# A nanobody at the loops of a bacterial phosphatidylethanolamine-binding protein

A tryptophan, the only one in the site, stood among loops rich in glycine and acidic residues on the target, a bacterial phosphatidylethanolamine-binding protein. A nanobody facing these loops was edited, and each variant was compared with the best design up to that point, called the parent sequence. All structures and changes in binding described here were computed predictions, not experimental observations.

Target: MTIKSPAFEQNQSIPVLYTCEGDDINPSLVFSDIPENTKSLALIMSDPDAPRGTFTHWLIWNISPELTEIEENEWPEGAEQGLNDGGSLGYMGPCPGQGIHHYHFTLYALSKKLDVNSNIKKEGLEREIETCLIEKAELMGLYRRQN

Starting nanobody: QVQLQESGGGLVQAGGSLRLSCAASERIESLAAMGWFRQGPGKEREFAAAITIFRGKTYYADSVKGRFTISRDNDKNTVYLQMNSLKPDDTAVYYCAASLYNLGSKYREPKRPDYWGQGTQVTVSS

In silico complex, binder last:
């Protein structure tokens, strides 16, 4: 299983469009080689370099295993989004205070759909994922605030 | 469930100013954004302005840029729309709107907000 973006390469800079200095929208993400017994996908975007501990940027689950792409500034029909650490639902783009931060997009293939509350946080979602995890994959992008 | 209550509408002469307020029934920090749409006579509801709650990023329709300013006061759970240099074409019912989701440029789409106020009339006389 792999996760890629047409917008940036593994270990490369995330374009400003997807950050607090741009439109603050999710990049396009492309999934390939999903395990055959997968019933749903989940994705967690996180920044472990934040000064107060790992910052959760995006929680999304119940993504169809038939889905090959999340489009730019979209979220798939039927998928559910949880709370980011800014206190809202859905994607919140990179906004590092200082230095270069590492942004991890972790894709999870699950053996079932999740029945969880939309106010779930990263830790709660990770516990639910652990009960039914088939495979995971990661895309990592970099960002340094331009201004 | 969030309830939104607009106030500050009324009659004003062209070139005048009004300030709209929208009070939320819950803490606005739990929302991704709040904003304003308007519906003029015989027209469809259209986007006017939005502000993101956490980062304070603002979005404006081209027709109001430079004349309208959106702001928020988190302590009062309130969003404001300062409307300056008003024109007869600004005559509309102004609706407060709120979204649970970060929508980026999609804040402009009238189908995307999760919560709506009942609207307040703004009438600009020539």
């Amino acid at each position: 299983m792999t996760i890629k973006s047409p917008a940036f390469e593994q270990n490369q800079s995330i374009p400003v469009l997807y950050t607090c200095e741009g439109d603050d929208i999710n990049p396009s993400l492309v999934f390939s080689d999903i395990p055959e017994n997968t019933k749903s996908l989940a994705l967690i975007m996180s920044d472990p370099d934040a000064p107060r501990g790992t910052f959760t940027h995006w929680l999304i689950w119940n993504i169809s295993p038939e889905l090959t792409e999340i489009e730019e500034n979209e979220w798939p029909e039927g998928a559910e989004q949880g709370l980011n650490d800014g206190g809202s639902l859905g994607y919140m783009g990179p906004c590092p205070g200082q230095g270069i931060h590492h942004y991890h997009f972790t894709l999870y293939a699950l053996s079932k759909k999740l029945d969880v509350n939309s106010n779930i946080k990263k830790e709660g979602l990770e516990r639910e994922i652990e009960t039914c995890l088939i495979e995971k994959a990661e895309l990592m992008g970099l960002y340094r605030r331009q201004n | 469930q969030v309830q939104l209550q607009e106030s500050g509408g009324g009659l004003v002469q062209a070139g005048g100013s009004l300030r709209l307020s929208c009070a939320a029934s819950e803490r606005i920090e739990s929302l991704a954004a709040m904003g304003w749409f308007r519906q003029g006579p015989g027209k469809e509801r259209e986007f006017a302005a939005a502000i993101t709650i956490f980062r304070g990023k603002t979005y404006y329709a081209d027709s109001v840029k430079g004349r309208f300013t959106i702001s928020r006061d988190n302590d009062k759970n309130t969003v404001y729309l300062q409307m300056n240099s008003l024109k007869p074409d600004d005559t509309a019912v102004y609706y407060c709107a709120a979204s649970l989701y970060n929508l980026g440029s999609k804040y402009r789409e009238p189908k995307r907000p999760d919560y709506w106020g009942q609207g307040t009339q703004v009438t600009v006389s020539s």

Numbering ran sequentially along each chain, without an antibody scheme. In the nanobody's CDR2 loop, Phe54 and Arg55 flanked target Met92. In its CDR3 loop, Leu100, Tyr101 and Asn102 gathered around target Leu89, while Ser105 and Lys106 reached target Asn73.

## 1. Phe54Arg and Leu103Gly

Phe54Arg with Leu103Gly was predicted to be very harmful. Phe54 had rested on target Gly86 and Met92, whereas Leu103 had only grazed target Asn73. The variant could not be placed reliably on the target. A charge may have suited the nonpolar contact poorly, but the effects of the edits could not be separated.

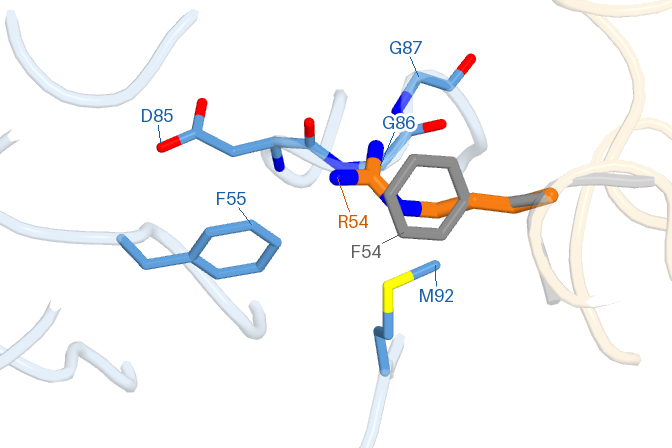
Phe54Arg laid onto the parent's pose near target Phe55, Gly86 and Met92, with the old side chain gray, the new one orange and target residues blue. In every panel, a dashed line is a polar contact in that particular model; the discussion ignores those that don't recur across predictions.

## 2. Leu31Met and Leu100Gly

Leu31Met and Leu100Gly together were expected to reduce affinity. Leu100 had lain against target Leu89, their backbones hydrogen-bonded; glycine merely brushed target Trp75. Met31, in CDR1, found no lasting contact. The nanobody shifted, gaining some interactions, but Tyr101 left target Leu89 and Asn102 lost its bonds to the backbone of target Asp24 and Tyr91. Leu100 may have helped keep the loop in register.

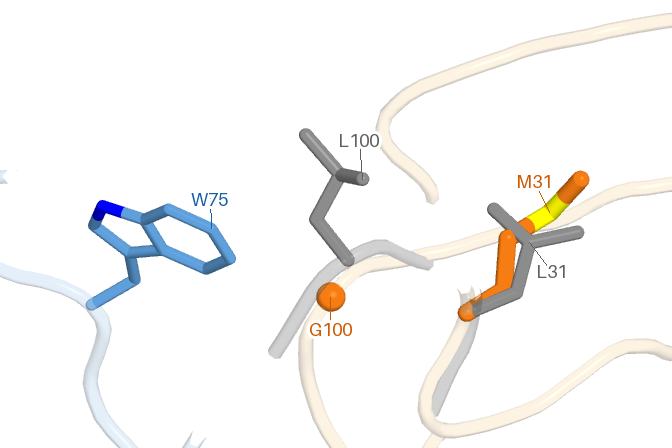
Leu100Gly and Leu31Met with target Trp75, the old binder laid onto the new pose.

## 3. Tyr59Arg and Gly104Arg

A large loss of affinity was expected from Tyr59Arg with Gly104Arg. Both original residues had lightly touched target Asp23, and Gly104 had also approached target Ile25 and Asn73. No dependable pose emerged to show why, but adding positive charge near an acidic loop was evidently not enough.

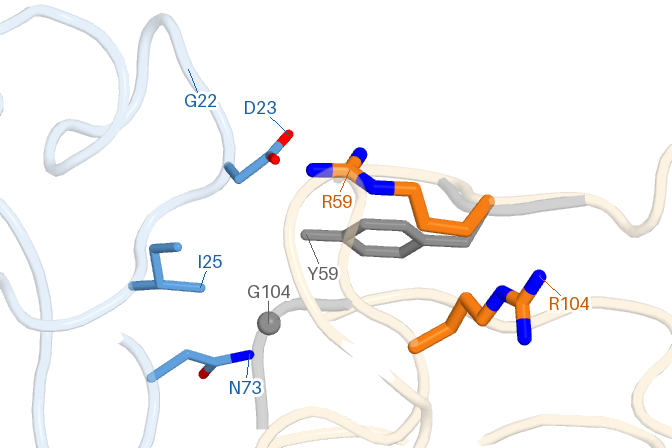
Gly104Arg and Tyr59Arg laid onto the parent's pose beside target Gly22, Asp23, Ile25 and Asn73.

## 4. Thr52Ser and Phe54Arg

Combining Thr52Ser with Phe54Arg was predicted to be severely harmful, and the binding geometry became uncertain. Thr52 had held no stable contact, so the lost packing of Phe54 against target Gly86 and Met92 was the likelier cause. Both variants carrying Arg54 had now fared badly, although neither isolated it.

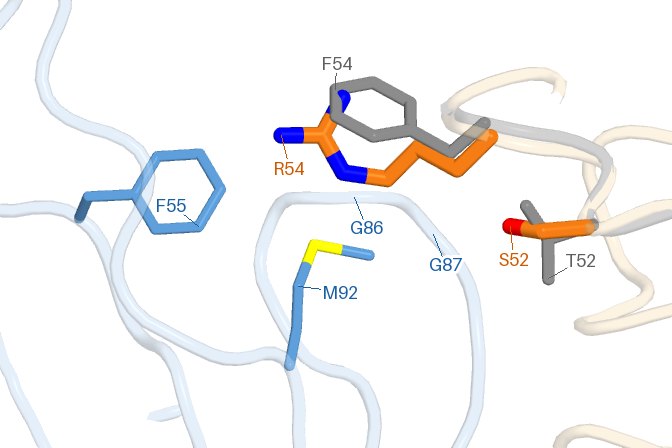
Phe54Arg and Thr52Ser laid onto the parent's pose near target Phe55, Gly86 and Met92.

## 5. Arg55Phe and Tyr101Asp

Arg55Phe with Tyr101Asp was expected to reduce affinity sharply. Arg55 had lain against target Cys20, Met92 and Cys95, formed a salt bridge with target Asp24 and hydrogen-bonded to the backbone of target Gly93. Tyr101 had covered target Trp75, Gln81 and Leu89. The variant had no trustworthy pose, plausibly because phenylalanine lacked arginine's polar tip and aspartate lacked tyrosine's broad face.

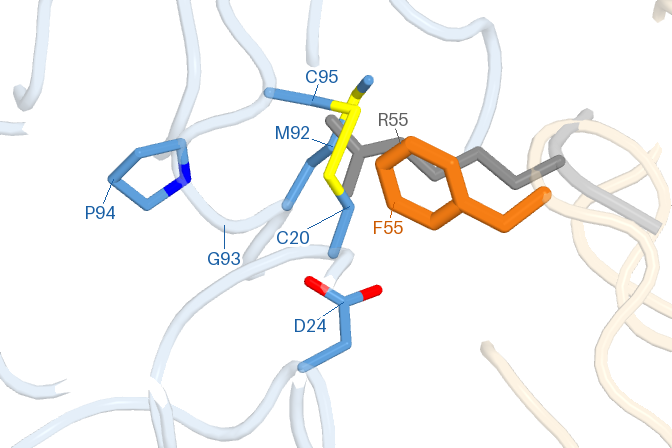
Arg55Phe among target Cys20, Asp24, Met92, Gly93 and Cys95.

## 6. Arg55Trp and Lys106Gly

The pairing of Arg55Trp and Lys106Gly was predicted to be very harmful. Tryptophan kept the packing against target Cys20, Met92 and Cys95, but not the bonds to target Asp24 and Gly93. Gly106 gave up lysine's salt bridge to target Glu74 and its hydrogen bond to target Asn73. Nonpolar contact apparently could not make up for these combined polar losses.

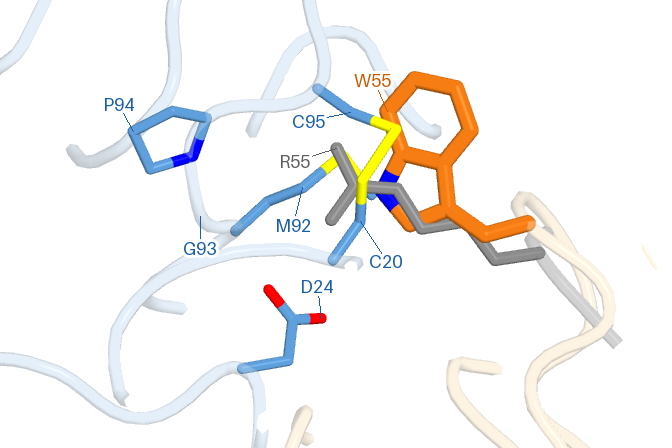
Arg55Trp beside target Cys20, Asp24, Met92, Gly93 and Cys95.

## 7. Leu103Gly and Pro113Ala

Leu103Gly with Pro113Ala was predicted to be helpful, and this variant became the parent sequence. Where leucine had skimmed target Asn73, the glycine backbone hydrogen-bonded to it. Ser105 gained bonds to target Asp23, and Arg112 replaced Lys106 in bonding to the target's Asn73 backbone. Position 113 had no persistent contact before or after. Either edit may have let CDR3 settle differently, and the result cast further suspicion on Phe54Arg in the first variant.

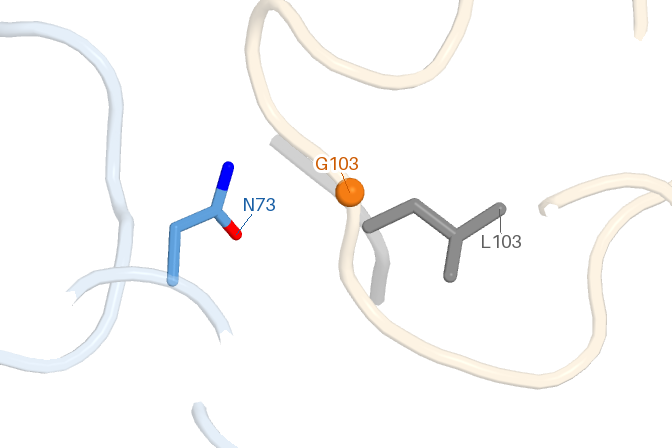
Leu103Gly next to target Asn73.

## 8. Asn102Ile and Gly104Asn

Affinity was expected to fall steeply with Asn102Ile and Gly104Asn. Asn102 had hydrogen-bonded to the backbone of target Asp24, which an isoleucine side chain could not do. Gly104 had made only glancing contact with target Asp23 and Ile25. Without a reliable pose, a lost bond and crowding both remained possible causes.

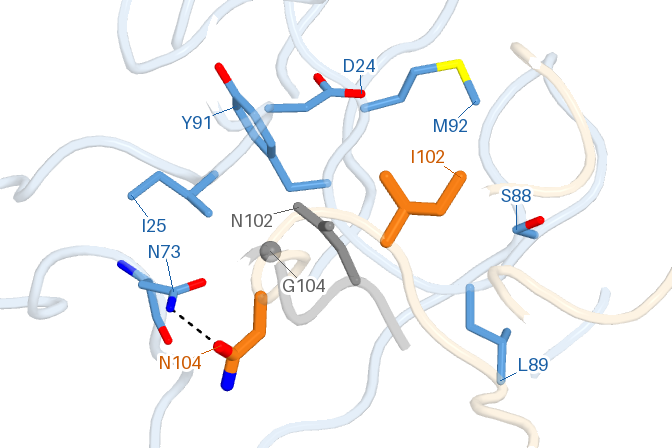
Asn102Ile and Gly104Asn with target Asp24, Ile25, Asn73, Leu89 and Tyr91.

## 9. Tyr101Trp and Gly104Val

Tyr101Trp plus Gly104Val was predicted to be harmful. Trp101 retained tyrosine's partners and added target Gly90, while Val104 met target Asp23 through packing and a bond between backbones. However, Lys57 lost its hydrogen bond to target Gly22, and the backbones of Gly103 and Ser105 lost theirs to target Asn73 and Asp23. The added bulk may have cost more elsewhere than it gained locally.

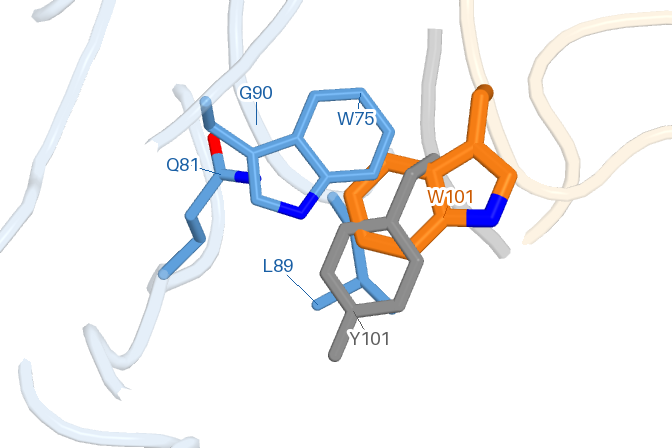
Tyr101Trp against target Trp75, Gln81, Leu89 and Gly90.

## 10. Gly104Trp and Lys106Arg

Gly104Trp and Lys106Arg were expected to enhance affinity, and both were carried forward. Trp104 lay against target Asp23 and bonded to it backbone to backbone. Arg106 traded the salt bridge with target Glu74 for hydrogen bonds to target Asn73 and contact with target Trp75, a suitable partner for a flat guanidinium group. Lys57 and Asn102 gained bonds to target Cys20 and Ser88, respectively.

The Gly103 and Ser105 backbone bonds disappeared, as they had with Val104. Since valine had also engaged target Asp23, that contact alone did not explain the gain.

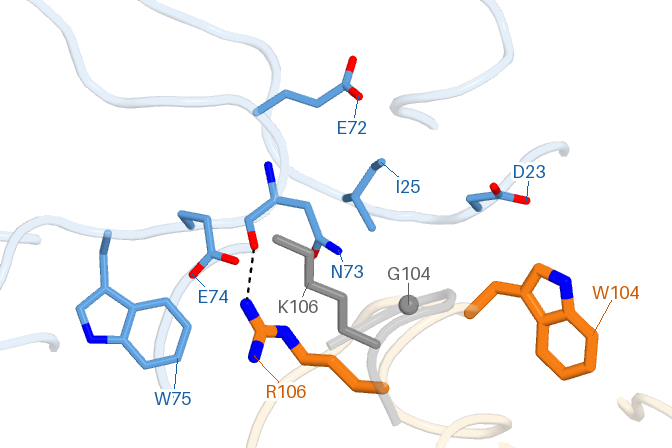
Lys106Arg and Gly104Trp with target Asp23, Ile25, Asn73, Glu74 and Trp75.

## 11. Leu100Arg and Arg112Ser

Leu100Arg with Arg112Ser was predicted to be harmless but of no benefit, so the parent sequence stood. Leu100 had only skirted target Ser88 and Leu89 in this parent; arginine restored the packing and backbone bond to the latter. Ser112 lost a salt bridge to target Glu74. The effects may have cancelled, or both may have been small.

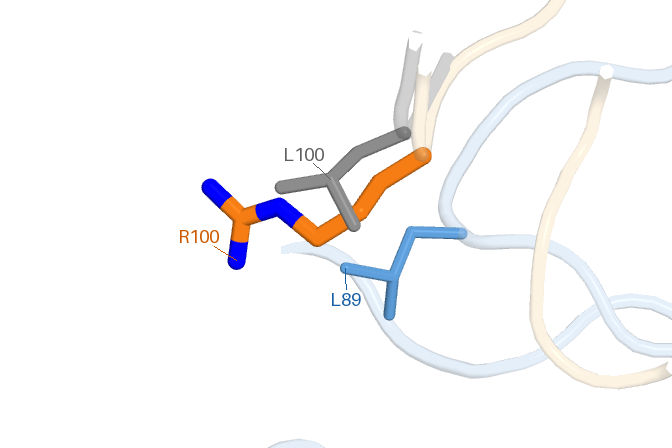
Leu100Arg alongside target Leu89.

## 12. Ser105Pro and Arg112Tyr

Enhanced affinity was expected from Ser105Pro with Arg112Tyr, and both entered the parent sequence. Proline exchanged serine's hydrogen bond to target Asn73 for packing against target Asp23 and Ile25, and its ring may have stiffened the loop. Tyr112 made no lasting contact, which suggested that the former salt bridge to target Glu74 was dispensable.

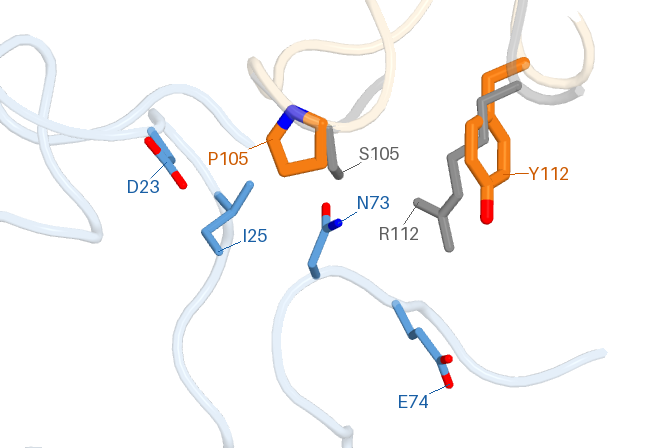
Ser105Pro and Arg112Tyr with target Asp23, Ile25, Asn73 and Glu74.

## 13. Leu31Asn and Arg55Trp

Leu31Asn with Arg55Trp was expected to reduce affinity. Asn31 gained a backbone bond to target Gly87, and neighbouring Ser30 settled against target Ser88 and Leu89. Trp55, however, kept only target Cys20 and Cys95, losing target Asp24, Met92 and Gly93. The new CDR1 contacts apparently did not repay the loss of arginine.

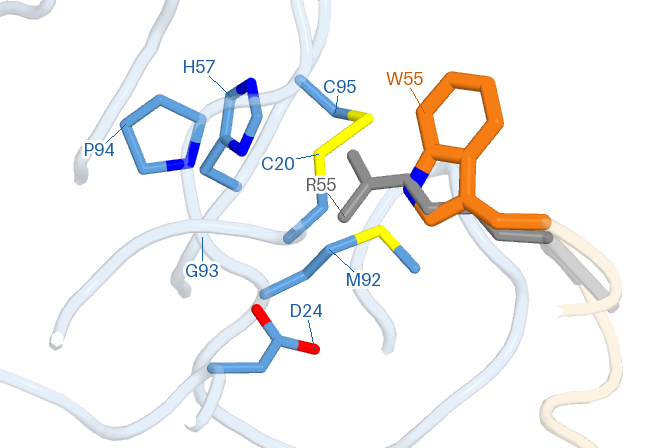
Arg55Trp among target Cys20, Asp24, His57, Met92 and Cys95.

## 14. Phe54Gln and Tyr59Gly

Together, Phe54Gln and Tyr59Gly were predicted to be harmful. Glutamine still reached target Gly86 and Met92, but not target Phe55, which the binder's ring had contacted in this parent. Gly59 lost a faint touch on target Gly22. Separating the aromatic pair was a plausible cause, despite added contacts from Asn102 and Arg106 of the nanobody.

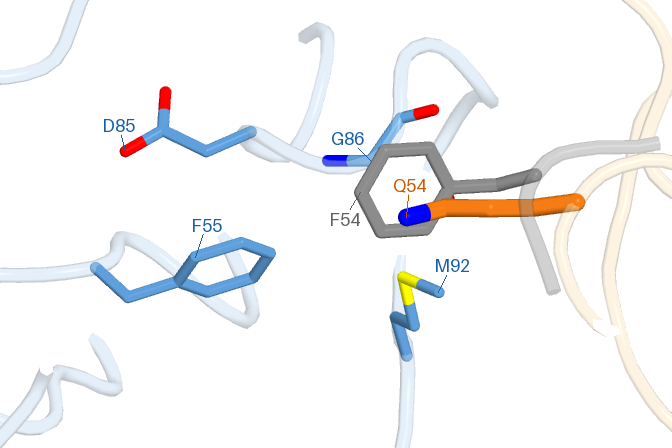
Phe54Gln near target Phe55, Asp85, Gly86 and Met92.

## 15. Leu31Gly and Gly103Ala

Leu31Gly and Gly103Ala were expected to reduce affinity greatly, and no convincing pose was found. Leu31 had brushed target Ser88, and Gly103 had lightly touched target Asp23, Asp24 and Ile25. Even a methyl group might have crowded this turn or disfavored its backbone shape, though the CDR1 edit could also have contributed.

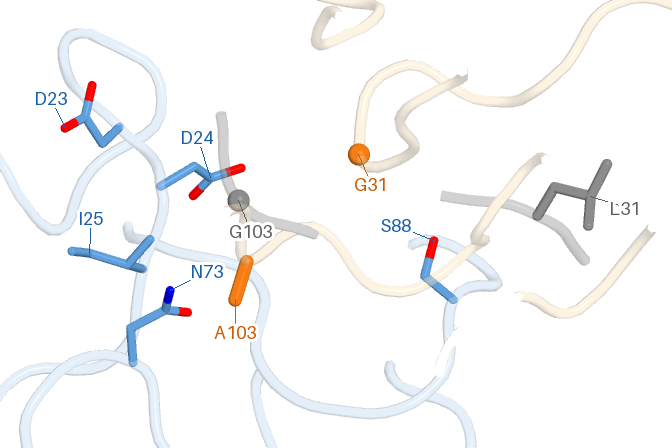
Gly103Ala and Leu31Gly with target Asp23, Asp24, Ile25, Asn73 and Ser88.

## 16. Ala32Thr and Pro105Leu

Ala32Thr with Pro105Leu was predicted to be highly harmful. Ala32 had scarcely met target Ser88, while Pro105 had fitted against target Asp23 and Ile25. The variant's placement was uncertain. Leucine removed proline's backbone constraint, and either larger side chain may have been hard to accommodate.

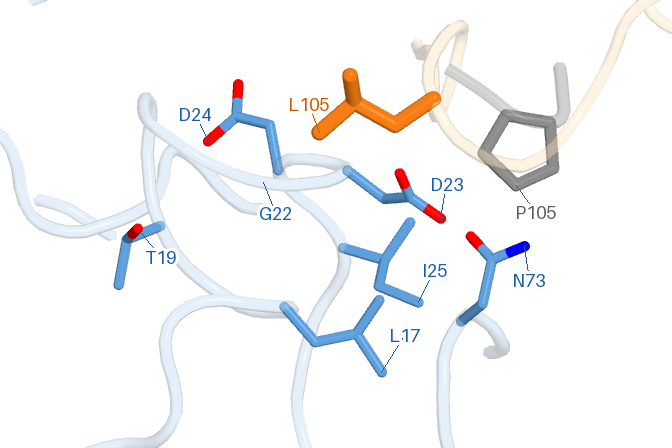
Pro105Leu laid onto the parent's pose near target Gly22, Asp23, Ile25 and Asn73.

## 17. Tyr101Glu and Trp104Gly

A large reduction in affinity was expected for Tyr101Glu with Trp104Gly. Glu101 stayed against target Trp75 and Leu89 and hydrogen-bonded to target Gln81, but Gly104 lost the packing and backbone bond to target Asp23. Lys57 also released target Cys20. Despite gains elsewhere, removing aromatic surface and setting a charge beside nonpolar residues probably cost too much.

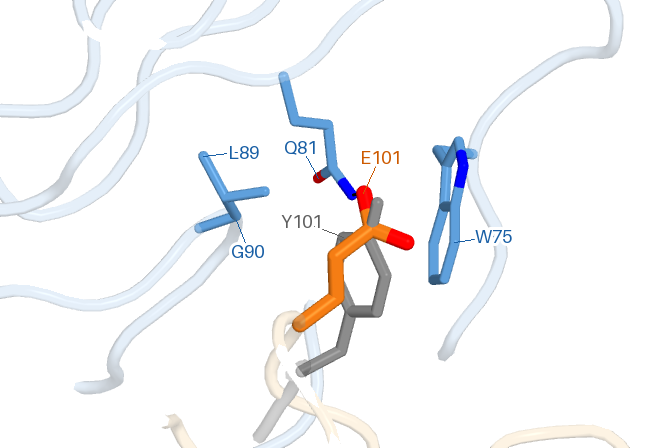
Tyr101Glu against target Trp75, Gln81, Leu89 and Gly90.

## 18. Gly103Met and Trp104Arg

Gly103Met with Trp104Arg was predicted to be very harmful. Met103 held no stable contact, and Arg104 left target Asp23, only grazing target Ile25 and Asn73. Arg106 also lost its hold on target Trp75 and the backbone of target Asn73, suggesting that the disturbance spread along CDR3.

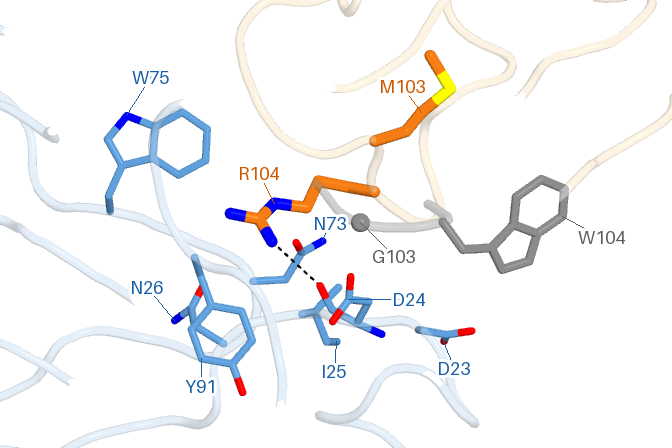
Trp104Arg and Gly103Met with target Asp23, Ile25, Asn73 and Trp75.

## What the target asked of a binder

The best design was variant 12, predicted to bind far better than the starting nanobody. It carried Leu103Gly, Gly104Trp, Ser105Pro, Lys106Arg, Arg112Tyr and Pro113Ala, all in CDR3, and its interface was modelled with confidence.

Final nanobody: QVQLQESGGGLVQAGGSLRLSCAASERIESLAAMGWFRQGPGKEREFAAAITIFRGKTYYADSVKGRFTISRDNDKNTVYLQMNSLKPDDTAVYYCAASLYNGWPRYREPKYADYWGQGTQVTVSS

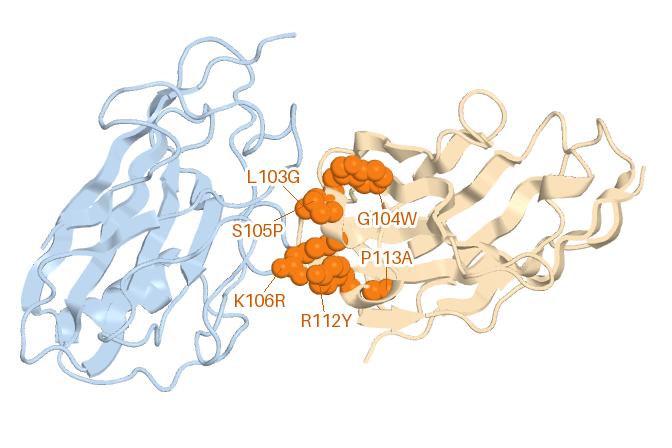
The final complex, with the target pale blue, the binder pale orange and side chains that differ from the start as orange spheres.

In CDR2, the predictions favored an aromatic ring at position 54 against target Phe55, Gly86 and Met92. Beside it they favored arginine at 55, which joined packing on target Cys20, Met92 and Cys95 to polar bonds with target Asp24 and Gly93. Lys57 added bonds to the backbone of target Cys20 and Gly22.

In CDR3, they favored a long side chain at 100 beside target Leu89, tyrosine at 101 against target Trp75 and Leu89, and asparagine at 102 bonding to target Ser88 and Tyr91. Glycine, tryptophan and proline at 103 to 105 fitted the surface around target Asp23 and Ile25, and arginine at 106 spanned target Asn73 and Trp75. A salt bridge to target Glu74 appeared unnecessary.

The predictions disfavored variants with arginine or glutamine at binder position 54, aromatics at 55, glycine at 100, acids at 101 or arginine at 104, as well as those replacing Asn102, Gly103 or Pro105. Because edits always came in pairs, each preference remained an inference. Overall, this acidic site appeared to favor a closely fitted loop and well-placed arginines over added positive charge alone.